Substitutions in a nanobody against a Ruminococcus stress responsive A/B barrel domain

The starting design was a 122-residue nanobody modelled against a stress responsive A/B barrel domain from an unclassified Ruminococcus. Its CDR3 lay along a target strand, while CDR2 and part of the framework rested on the neighboring helical surface. All structures and changes in binding described here were computed, and none was checked by experiment.

Target sequence: MVRHVIIWDLKDELTAEQKREAAAKIKSGLEALKGVVEGLKEISVVTKILDTSNGSLMLDSVFEDEKALAYYADHPEHVKVKNYVATVVKSRKCVDYKI

Starting nanobody: QVQLVESGGGVVQAGGSLRLSCAASGSISSIIMMAWYRQAPGNVRRLVAAIFSSNGSTNYEDSVRGRFTISRDNAENTVSLQMNSLKPEDTAIYYCNVLARDRSRGVETYSWGQGTQVTVSS

Computed backbone of the complex, before any changes:
Amino acid sequence: MVRHVIIWDLKDELTAEQKREAAAKIKSGLEALKGVVEGLKEISVVTKILDTSNGSLMLDSVFEDEKALAYYADHPEHVKVKNYVATVVKSRKCVDYKI
Amino acid sequence: QVQLVESGGGVVQAGGSLRLSCAASGSISSIIMMAWYRQAPGNVRRLVAAIFSSNGSTNYEDSVRGRFTISRDNAENTVSLQMNSLKPEDTAIYYCNVLARDRSRGVETYSWGQGTQVTVSS
């Protein structure tokens, strides 16, 4: 199995309310992909983070294998969420590893 | 820092063609995705087409499928959008978007061009 973790930074110009709305929309959009994307085993977006954090939100997901992760990347329903993410996020870090 | 330079917009009659181009430069160690978005007045910016570096796969908005073709020149970090059979509803500002690994910052950054106007007259 493969674990896929993303930490995003939201755009600086967003207000606190706009950041909460953006994080909630990313969370709902990505978590809705469970049961839609073949080979996606687990998906969770953490939006309630402690003040010691320097990132804005985190995706934690598990895929059956590297092929399932690649299929997810291009999946039409995932791409809809990625389109939104591009408009509210300034940067990301990604960690992918076998489990 | 990644800089994007867009070109190729303009005014064209319905049924005509345009080719948009976007060149990416700066502190780039690798490009993950290059894309075109568009925004009509009073609307949100929406994806038109994307191309992914990992496998060269493409994604298109349904309304442009079969009419528009996204392509990438890896040697020059350039993405193009060939727009054929243009319709008045394709009128918008077109924006280049790049997700790239920024060598200097150790993160992947989303970068946007300034936009190029496409106007399709009936």

Numbering runs sequentially along each chain, without an antibody scheme. In CDR3, Glu108 formed a salt bridge with target Arg92, and the backbones of Glu108 and Tyr110 hydrogen bonded to those of target Arg92 and Lys90. In CDR2, Asn55 and Ser57 hydrogen bonded to target Asp74, and Phe52 lay against target Lys82. Framework residues Tyr37, Leu47 and Trp112 covered target Asn83 and Ala86. Each candidate was built on the working design, meaning the best so far, and compared with it.

The first candidate, p.Glu108Asp in CDR3, was computed to be favorable. Aspartate kept the salt bridge, packing and backbone hydrogen bond with target Arg92. Elsewhere, the nanobody's Phe52 picked up target Val79, Leu99 eased away from Arg92, and Arg101 came near that like charge. The shorter acid may have held the same ion pair with less flexibility to lose, though the contacts alone did not explain the gain. Asp108 was carried forward.

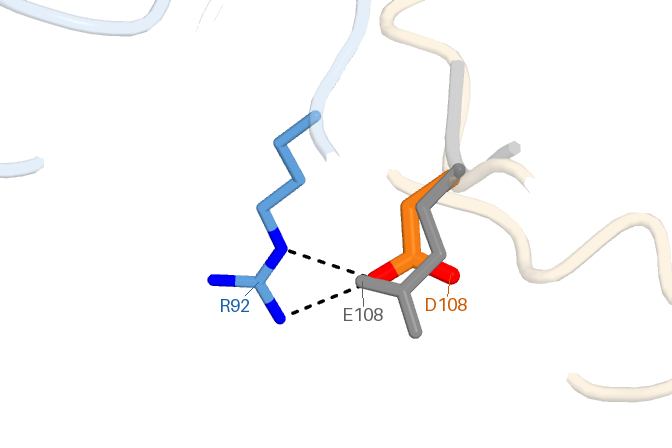
p.Glu108Asp beside target Arg92, with the old side chain in gray, the new one in orange and target residues in blue. In every panel, a dashed line is a polar contact in that particular model; only those that persist from model to model count as bonds in the text.

The pair p.Asn59Ile + p.Asp108Trp was expected to hurt. The nanobody took a different pose, with CDR2 residue 59 moving from target Val79 to Asn83. Trp108 lay across target Val89, Ser91 and Arg92 without the salt bridge or backbone hydrogen bond. The added nonpolar surface apparently did not repay those losses, although neither substitution could be blamed separately.

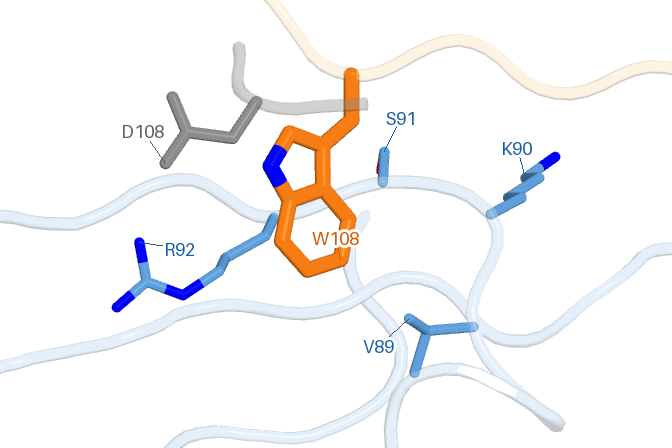
p.Asp108Trp with target Val89, Lys90, Ser91 and Arg92.

For p.Leu99Trp + p.Tyr110His, both in CDR3, the computed effect was strongly unfavorable. No reliable pose emerged. Leu99 had only grazed target Arg92, whereas Tyr110 had packed against target Ala86, Val89, Lys90 and Ser91. A smaller, more polar ring might have covered that patch poorly, or the tryptophan might have crowded the loop.

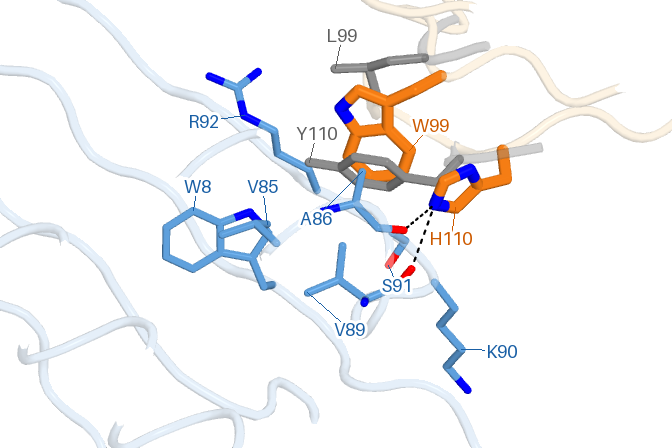
p.Leu99Trp + p.Tyr110His with target Trp8, Val85, Ala86 and Val89 through Arg92.

Next came p.Asn55Ser + p.Val107Ile, which was expected to help. In CDR2, Ser55 preserved the asparagine's hydrogen bond to target Asp74. In CDR3, Val107 had been just brushing target Arg92, and the larger isoleucine packed against target Lys93. Extra nonpolar contact along the strand was a plausible benefit, but the credit belonged to the pair. Both substitutions entered the working design.

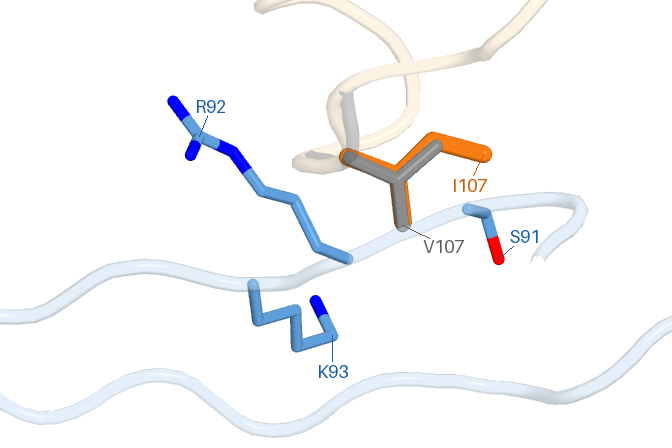
p.Val107Ile with target Ser91, Arg92 and Lys93.

Combining p.Leu99Ile + p.Tyr110Pro was computed to be highly unfavorable, and the complex could not be modelled with confidence. In the working design, Tyr110 now also packed on target Trp8 and Arg92 and hydrogen bonded to Trp8. Proline lacks both the aromatic ring and a backbone NH, so it probably suited strand pairing with target Lys90 badly. The contribution of Ile99 was unresolved.

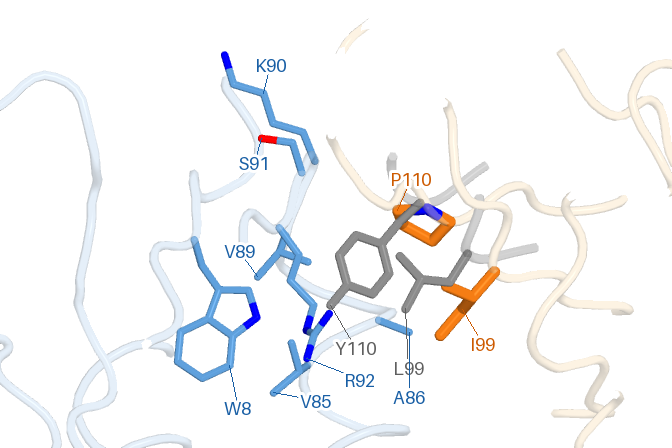
p.Leu99Ile + p.Tyr110Pro with target Trp8, Val85, Ala86 and Val89 through Arg92.

With p.Met33Asn + p.Phe52Asn, the computed change was favorable. Residue 33, in CDR1, had no consistent target contact before or after. In CDR2, Phe52 had packed on target Asp74 and Val79, and Asn52 instead hydrogen bonded to Asp74. An amide donor plausibly suited the carboxylate better than a nonpolar ring, though an indirect effect of Asn33 remained possible. The nanobody's Ser57 went from hydrogen bonding to packing against Asp74, Ile107 shifted from target Lys93 to Ser91, and Tyr37 lost its packing on target Asn83. Both asparagines were retained.

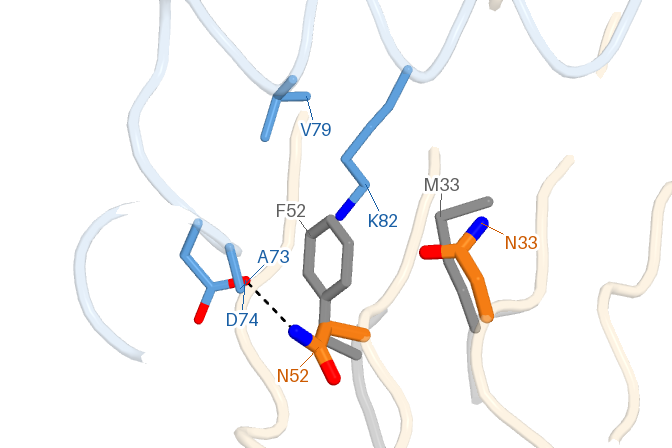
p.Met33Asn + p.Phe52Asn with target Ala73, Asp74, Val79 and Lys82.

On its own, p.Tyr110Leu was expected to hurt severely. It left no dependable pose. Leucine is hydrophobic, but it has neither tyrosine's broad, flat face nor its hydroxyl. Hydrophobicity alone therefore seemed insufficient for the site formed by target Trp8, Ala86 and Val89 through Arg92.

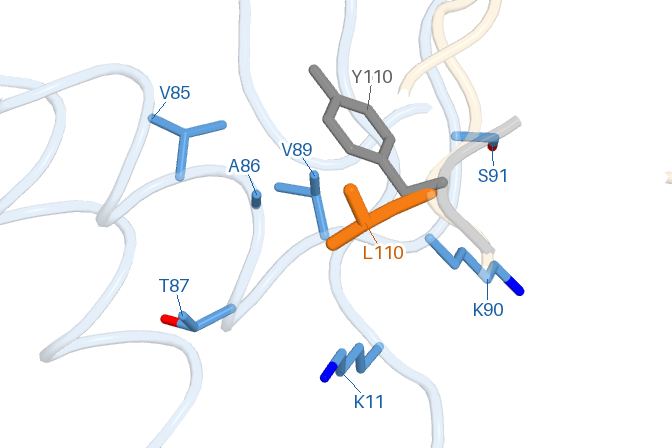
p.Tyr110Leu laid onto the working design's pose, with target Lys11, Val85, Ala86, Thr87, Val89, Lys90 and Ser91.

The candidate p.Asp108Leu + p.Tyr110Gln was computed to be very unfavorable. It removed both the charge facing target Arg92 and the ring beside target Trp8. No trustworthy pose remained, so the damage could not be divided between the two.

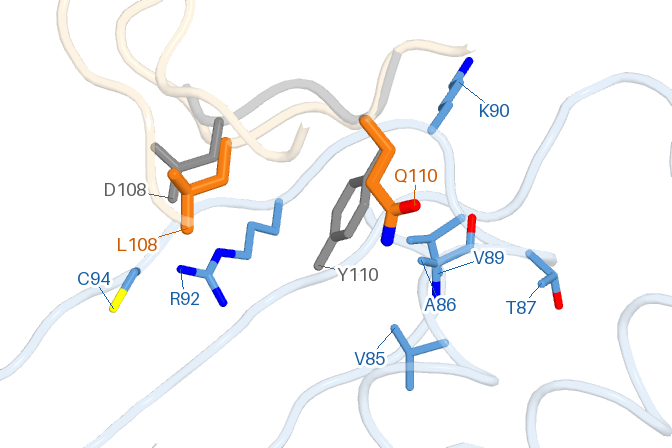
p.Asp108Leu + p.Tyr110Gln laid onto the working design's pose, with target Val85, Ala86, Thr87, Val89, Lys90, Arg92 and Cys94.

Pairing p.Leu99Met + p.Asp108Leu was expected to hurt a great deal. Met99 touched target Arg92 as lightly as leucine had. Leu108 kept the backbone hydrogen bond and packing with Arg92 but could not form the salt bridge. The nanobody also lost Gly106's backbone hydrogen bond to target Lys93 and Ser57's packing on target Asp74, while Ile107 regained Lys93. The missing charge was the likeliest cause, although this pair did not isolate it.

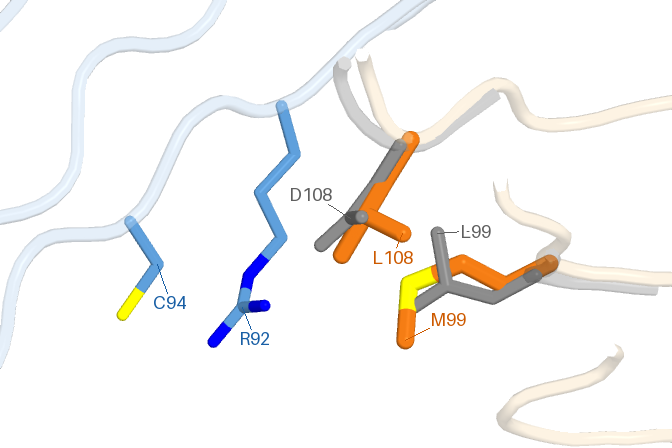
p.Leu99Met + p.Asp108Leu with target Arg92 and Cys94.

The computed outcome of p.Asn59Val + p.Leu99Asp was strongly unfavorable. Val59 packed on target Val79 as asparagine had. Asp99 gained a salt bridge to target Arg92, and Tyr110 added a hydrogen bond to that arginine, but the Gly106 bond to target Lys93 and the Ser57 contact with target Asp74 disappeared. A charge at 99 may have been costly to bury or may have disturbed the loop. Either way, a new salt bridge did not guarantee a better design.

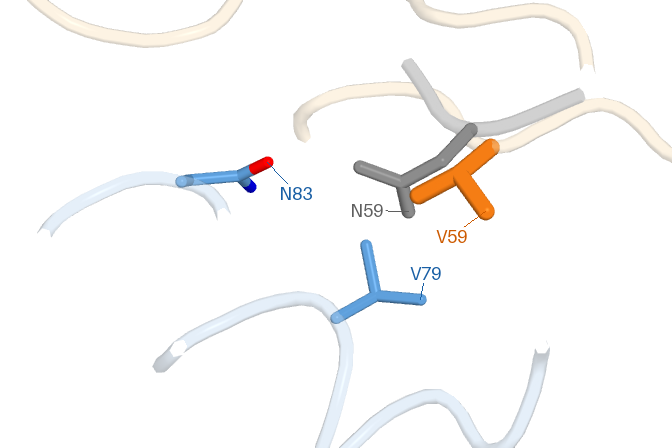
p.Asn59Val with target Val79 and Asn83.

Taken alone, p.Tyr110Gln was computed to be very unfavorable, with no convincing pose. Glutamine can hydrogen bond, but its flexible side chain offers little of the surface that tyrosine spread between target Trp8 and the strand. Together with the leucine result, this suggested that the site needed a large ring, perhaps with its polar tip as well.

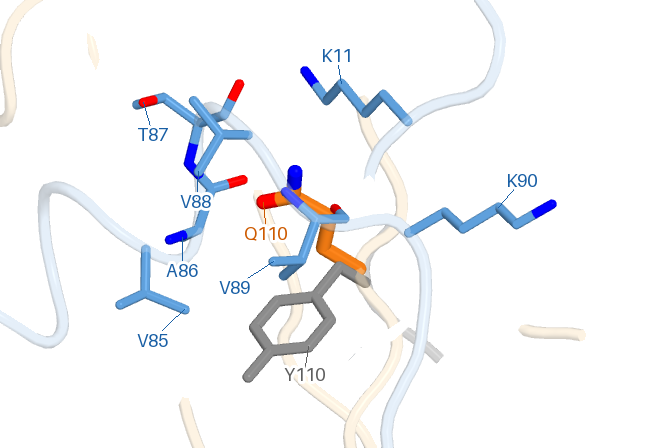
p.Tyr110Gln laid onto the working design's pose, with target Lys11 and Val85 through Lys90.

Introducing p.Asp108Asn + p.Tyr110Lys was expected to hurt badly. The model found no reliable placement. The pair neutralized the partner of target Arg92 and swapped the ring for a positive charge near target Lys90 and Arg92, so repulsion may have compounded the lost packing.

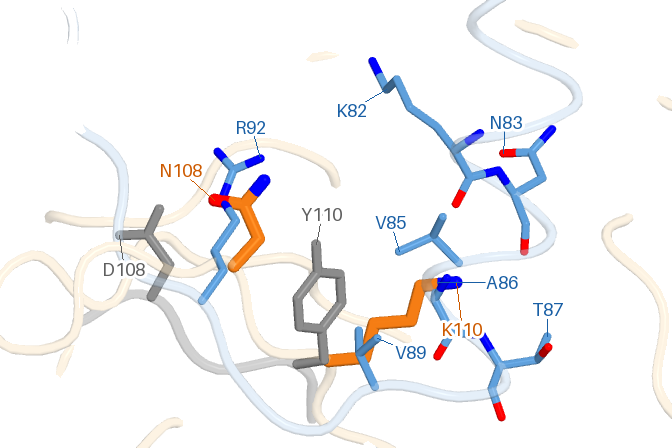
p.Asp108Asn + p.Tyr110Lys laid onto the working design's pose, with target Lys82, Asn83, Val85, Ala86, Thr87, Val89 and Arg92.

Within CDR3, p.Leu99Tyr + p.Arg105Gln was computed to be highly unfavorable. Tyr99 packed against and hydrogen bonded to target Arg92, while Gln105 gave up the arginine's faint contact with target Lys93. Across the interface, the nanobody's Asn52, Ser55 and Ser57 all let go of target Asp74, and framework Arg45 approached the like charge of target Lys11. The local gain seemed to come at the expense of CDR2's hold.

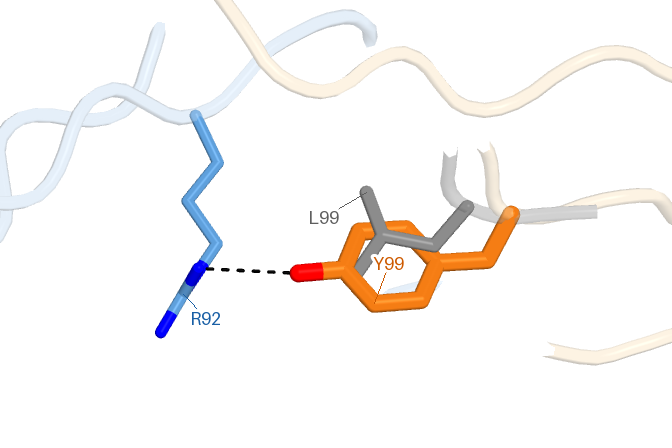
p.Leu99Tyr with target Arg92.

For p.Arg101Glu + p.Tyr110Leu, the expectation was that it would hurt severely. No credible pose was obtained. In principle, glutamate would relieve the repulsion between CDR3 Arg101 and target Arg92, but it did not rescue Leu110, which had already unsettled the complex alone. The value of the charge reversal itself stayed unknown.

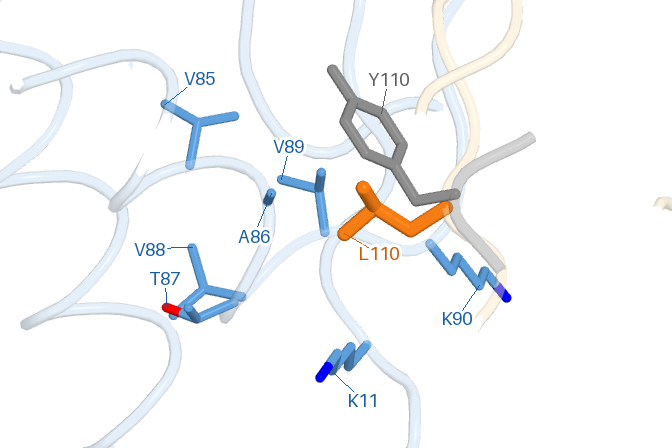
p.Tyr110Leu laid onto the working design's pose, with target Lys11 and Val85 through Lys90.

Two CDR3 phenylalanines, p.Leu99Phe + p.Gly106Phe, were computed to be strongly unfavorable. Phe106 preserved the backbone hydrogen bond to target Lys93, and Phe99 packed on target Arg92. As with Tyr99, however, CDR2 lost its contacts with target Asp74 and the nanobody's Arg45 neared target Lys11. The repeated pattern pointed toward the ring at 99, although losing glycine's flexibility could also have mattered.

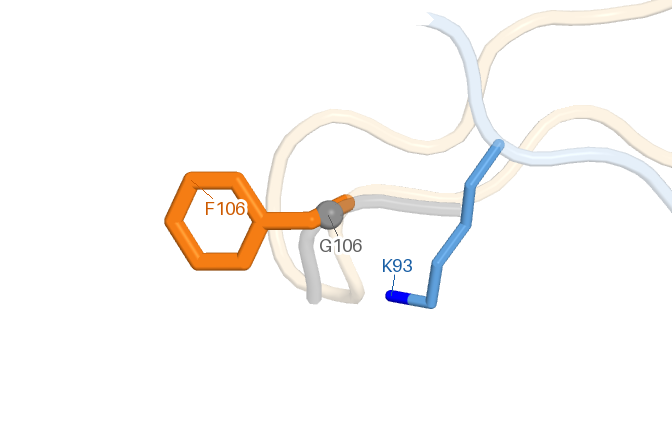
p.Gly106Phe with target Lys93.

By itself, p.Leu99Tyr was expected to hurt, though less than when paired with Gln105. The tyrosine again gained packing and a hydrogen bond at target Arg92, with the same CDR2 losses at target Asp74 and the same approach of Arg45 to target Lys11. This substitution was thus sufficient for that rearrangement, perhaps because the ring acted as a wedge and tilted the nanobody.

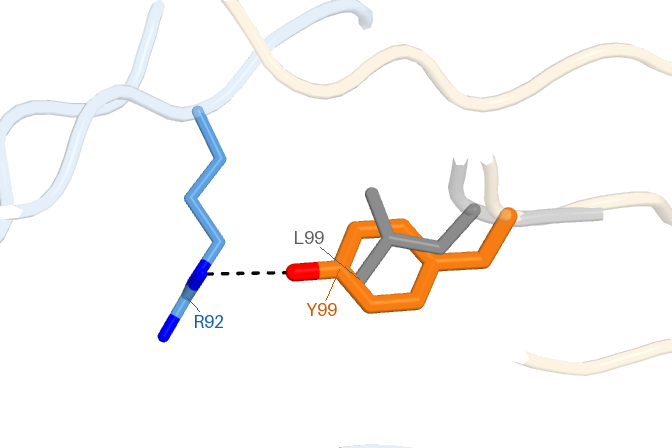
p.Leu99Tyr with target Arg92.

The computed effect of p.Ser55Thr + p.Ile107Val was about neutral. Thr55 maintained the hydrogen bond to target Asp74, while Val107 only skimmed target Ser91 and Arg92 where isoleucine had packed on Ser91. Both positions appeared to tolerate conservative changes, unless the effects cancelled. The working design kept Ser55 and Ile107.

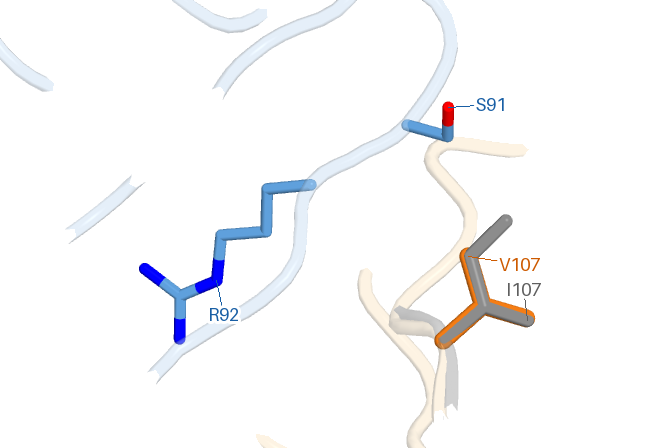
p.Ile107Val with target Ser91 and Arg92.

The single substitution p.Asp108Asn was computed to be very unfavorable. Asparagine retained the packing and backbone hydrogen bond with target Arg92, but the salt bridge went, as did Gly106's bond to target Lys93. The nanobody's Arg101 also moved away from Arg92, without evident compensation. Since the two side chains are nearly the same shape, this was the clearest evidence that the negative charge mattered.

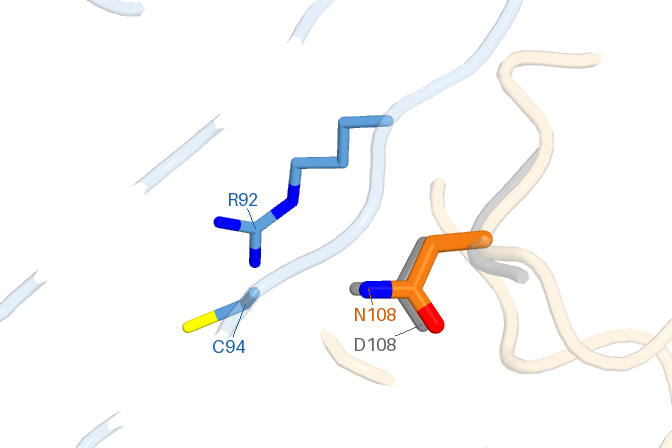
p.Asp108Asn with target Arg92 and Cys94.

The best design overall carried p.Met33Asn + p.Phe52Asn + p.Asn55Ser + p.Val107Ile + p.Glu108Asp. It was computed to be far more favorable than the start, with a confidently predicted interface.

Final nanobody: QVQLVESGGGVVQAGGSLRLSCAASGSISSIINMAWYRQAPGNVRRLVAAINSSSGSTNYEDSVRGRFTISRDNAENTVSLQMNSLKPEDTAIYYCNVLARDRSRGIDTYSWGQGTQVTVSS

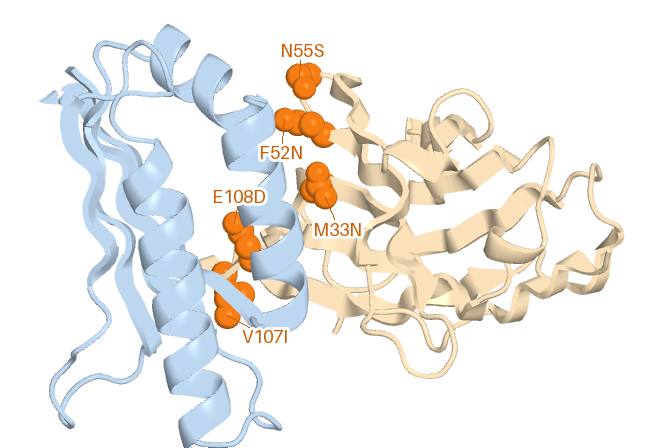
The final complex, with the target in pale blue, the nanobody in pale orange and side chains that differ from the start as orange spheres.

The predictions favored a binder that paired its CDR3 backbone with the target's Lys90 to Lys93 strand while keeping CDR2 on Asp74. Along the strand, they favored an acid at binder position 108, preferably aspartate, facing target Arg92, and tyrosine at 110 against target Trp8, Ala86 and Val89 through Arg92. Every candidate replacing that tyrosine lost a reliable pose, though phenylalanine and tryptophan were not tried. At target Asp74, they favored small hydrogen bond donors, with asparagine at 52 (tested only alongside Asn33) and serine or threonine at 55. Isoleucine or valine suited 107, and framework Tyr37, Leu47 and Trp112 supported the pose at target Asn83 and Thr87.

The predictions argued against neutralizing 108, replacing Tyr110, or putting an aromatic ring at 99, where no candidate improved on leucine. Extra contact with target Arg92 was a poor trade whenever it cost the hold on Asp74.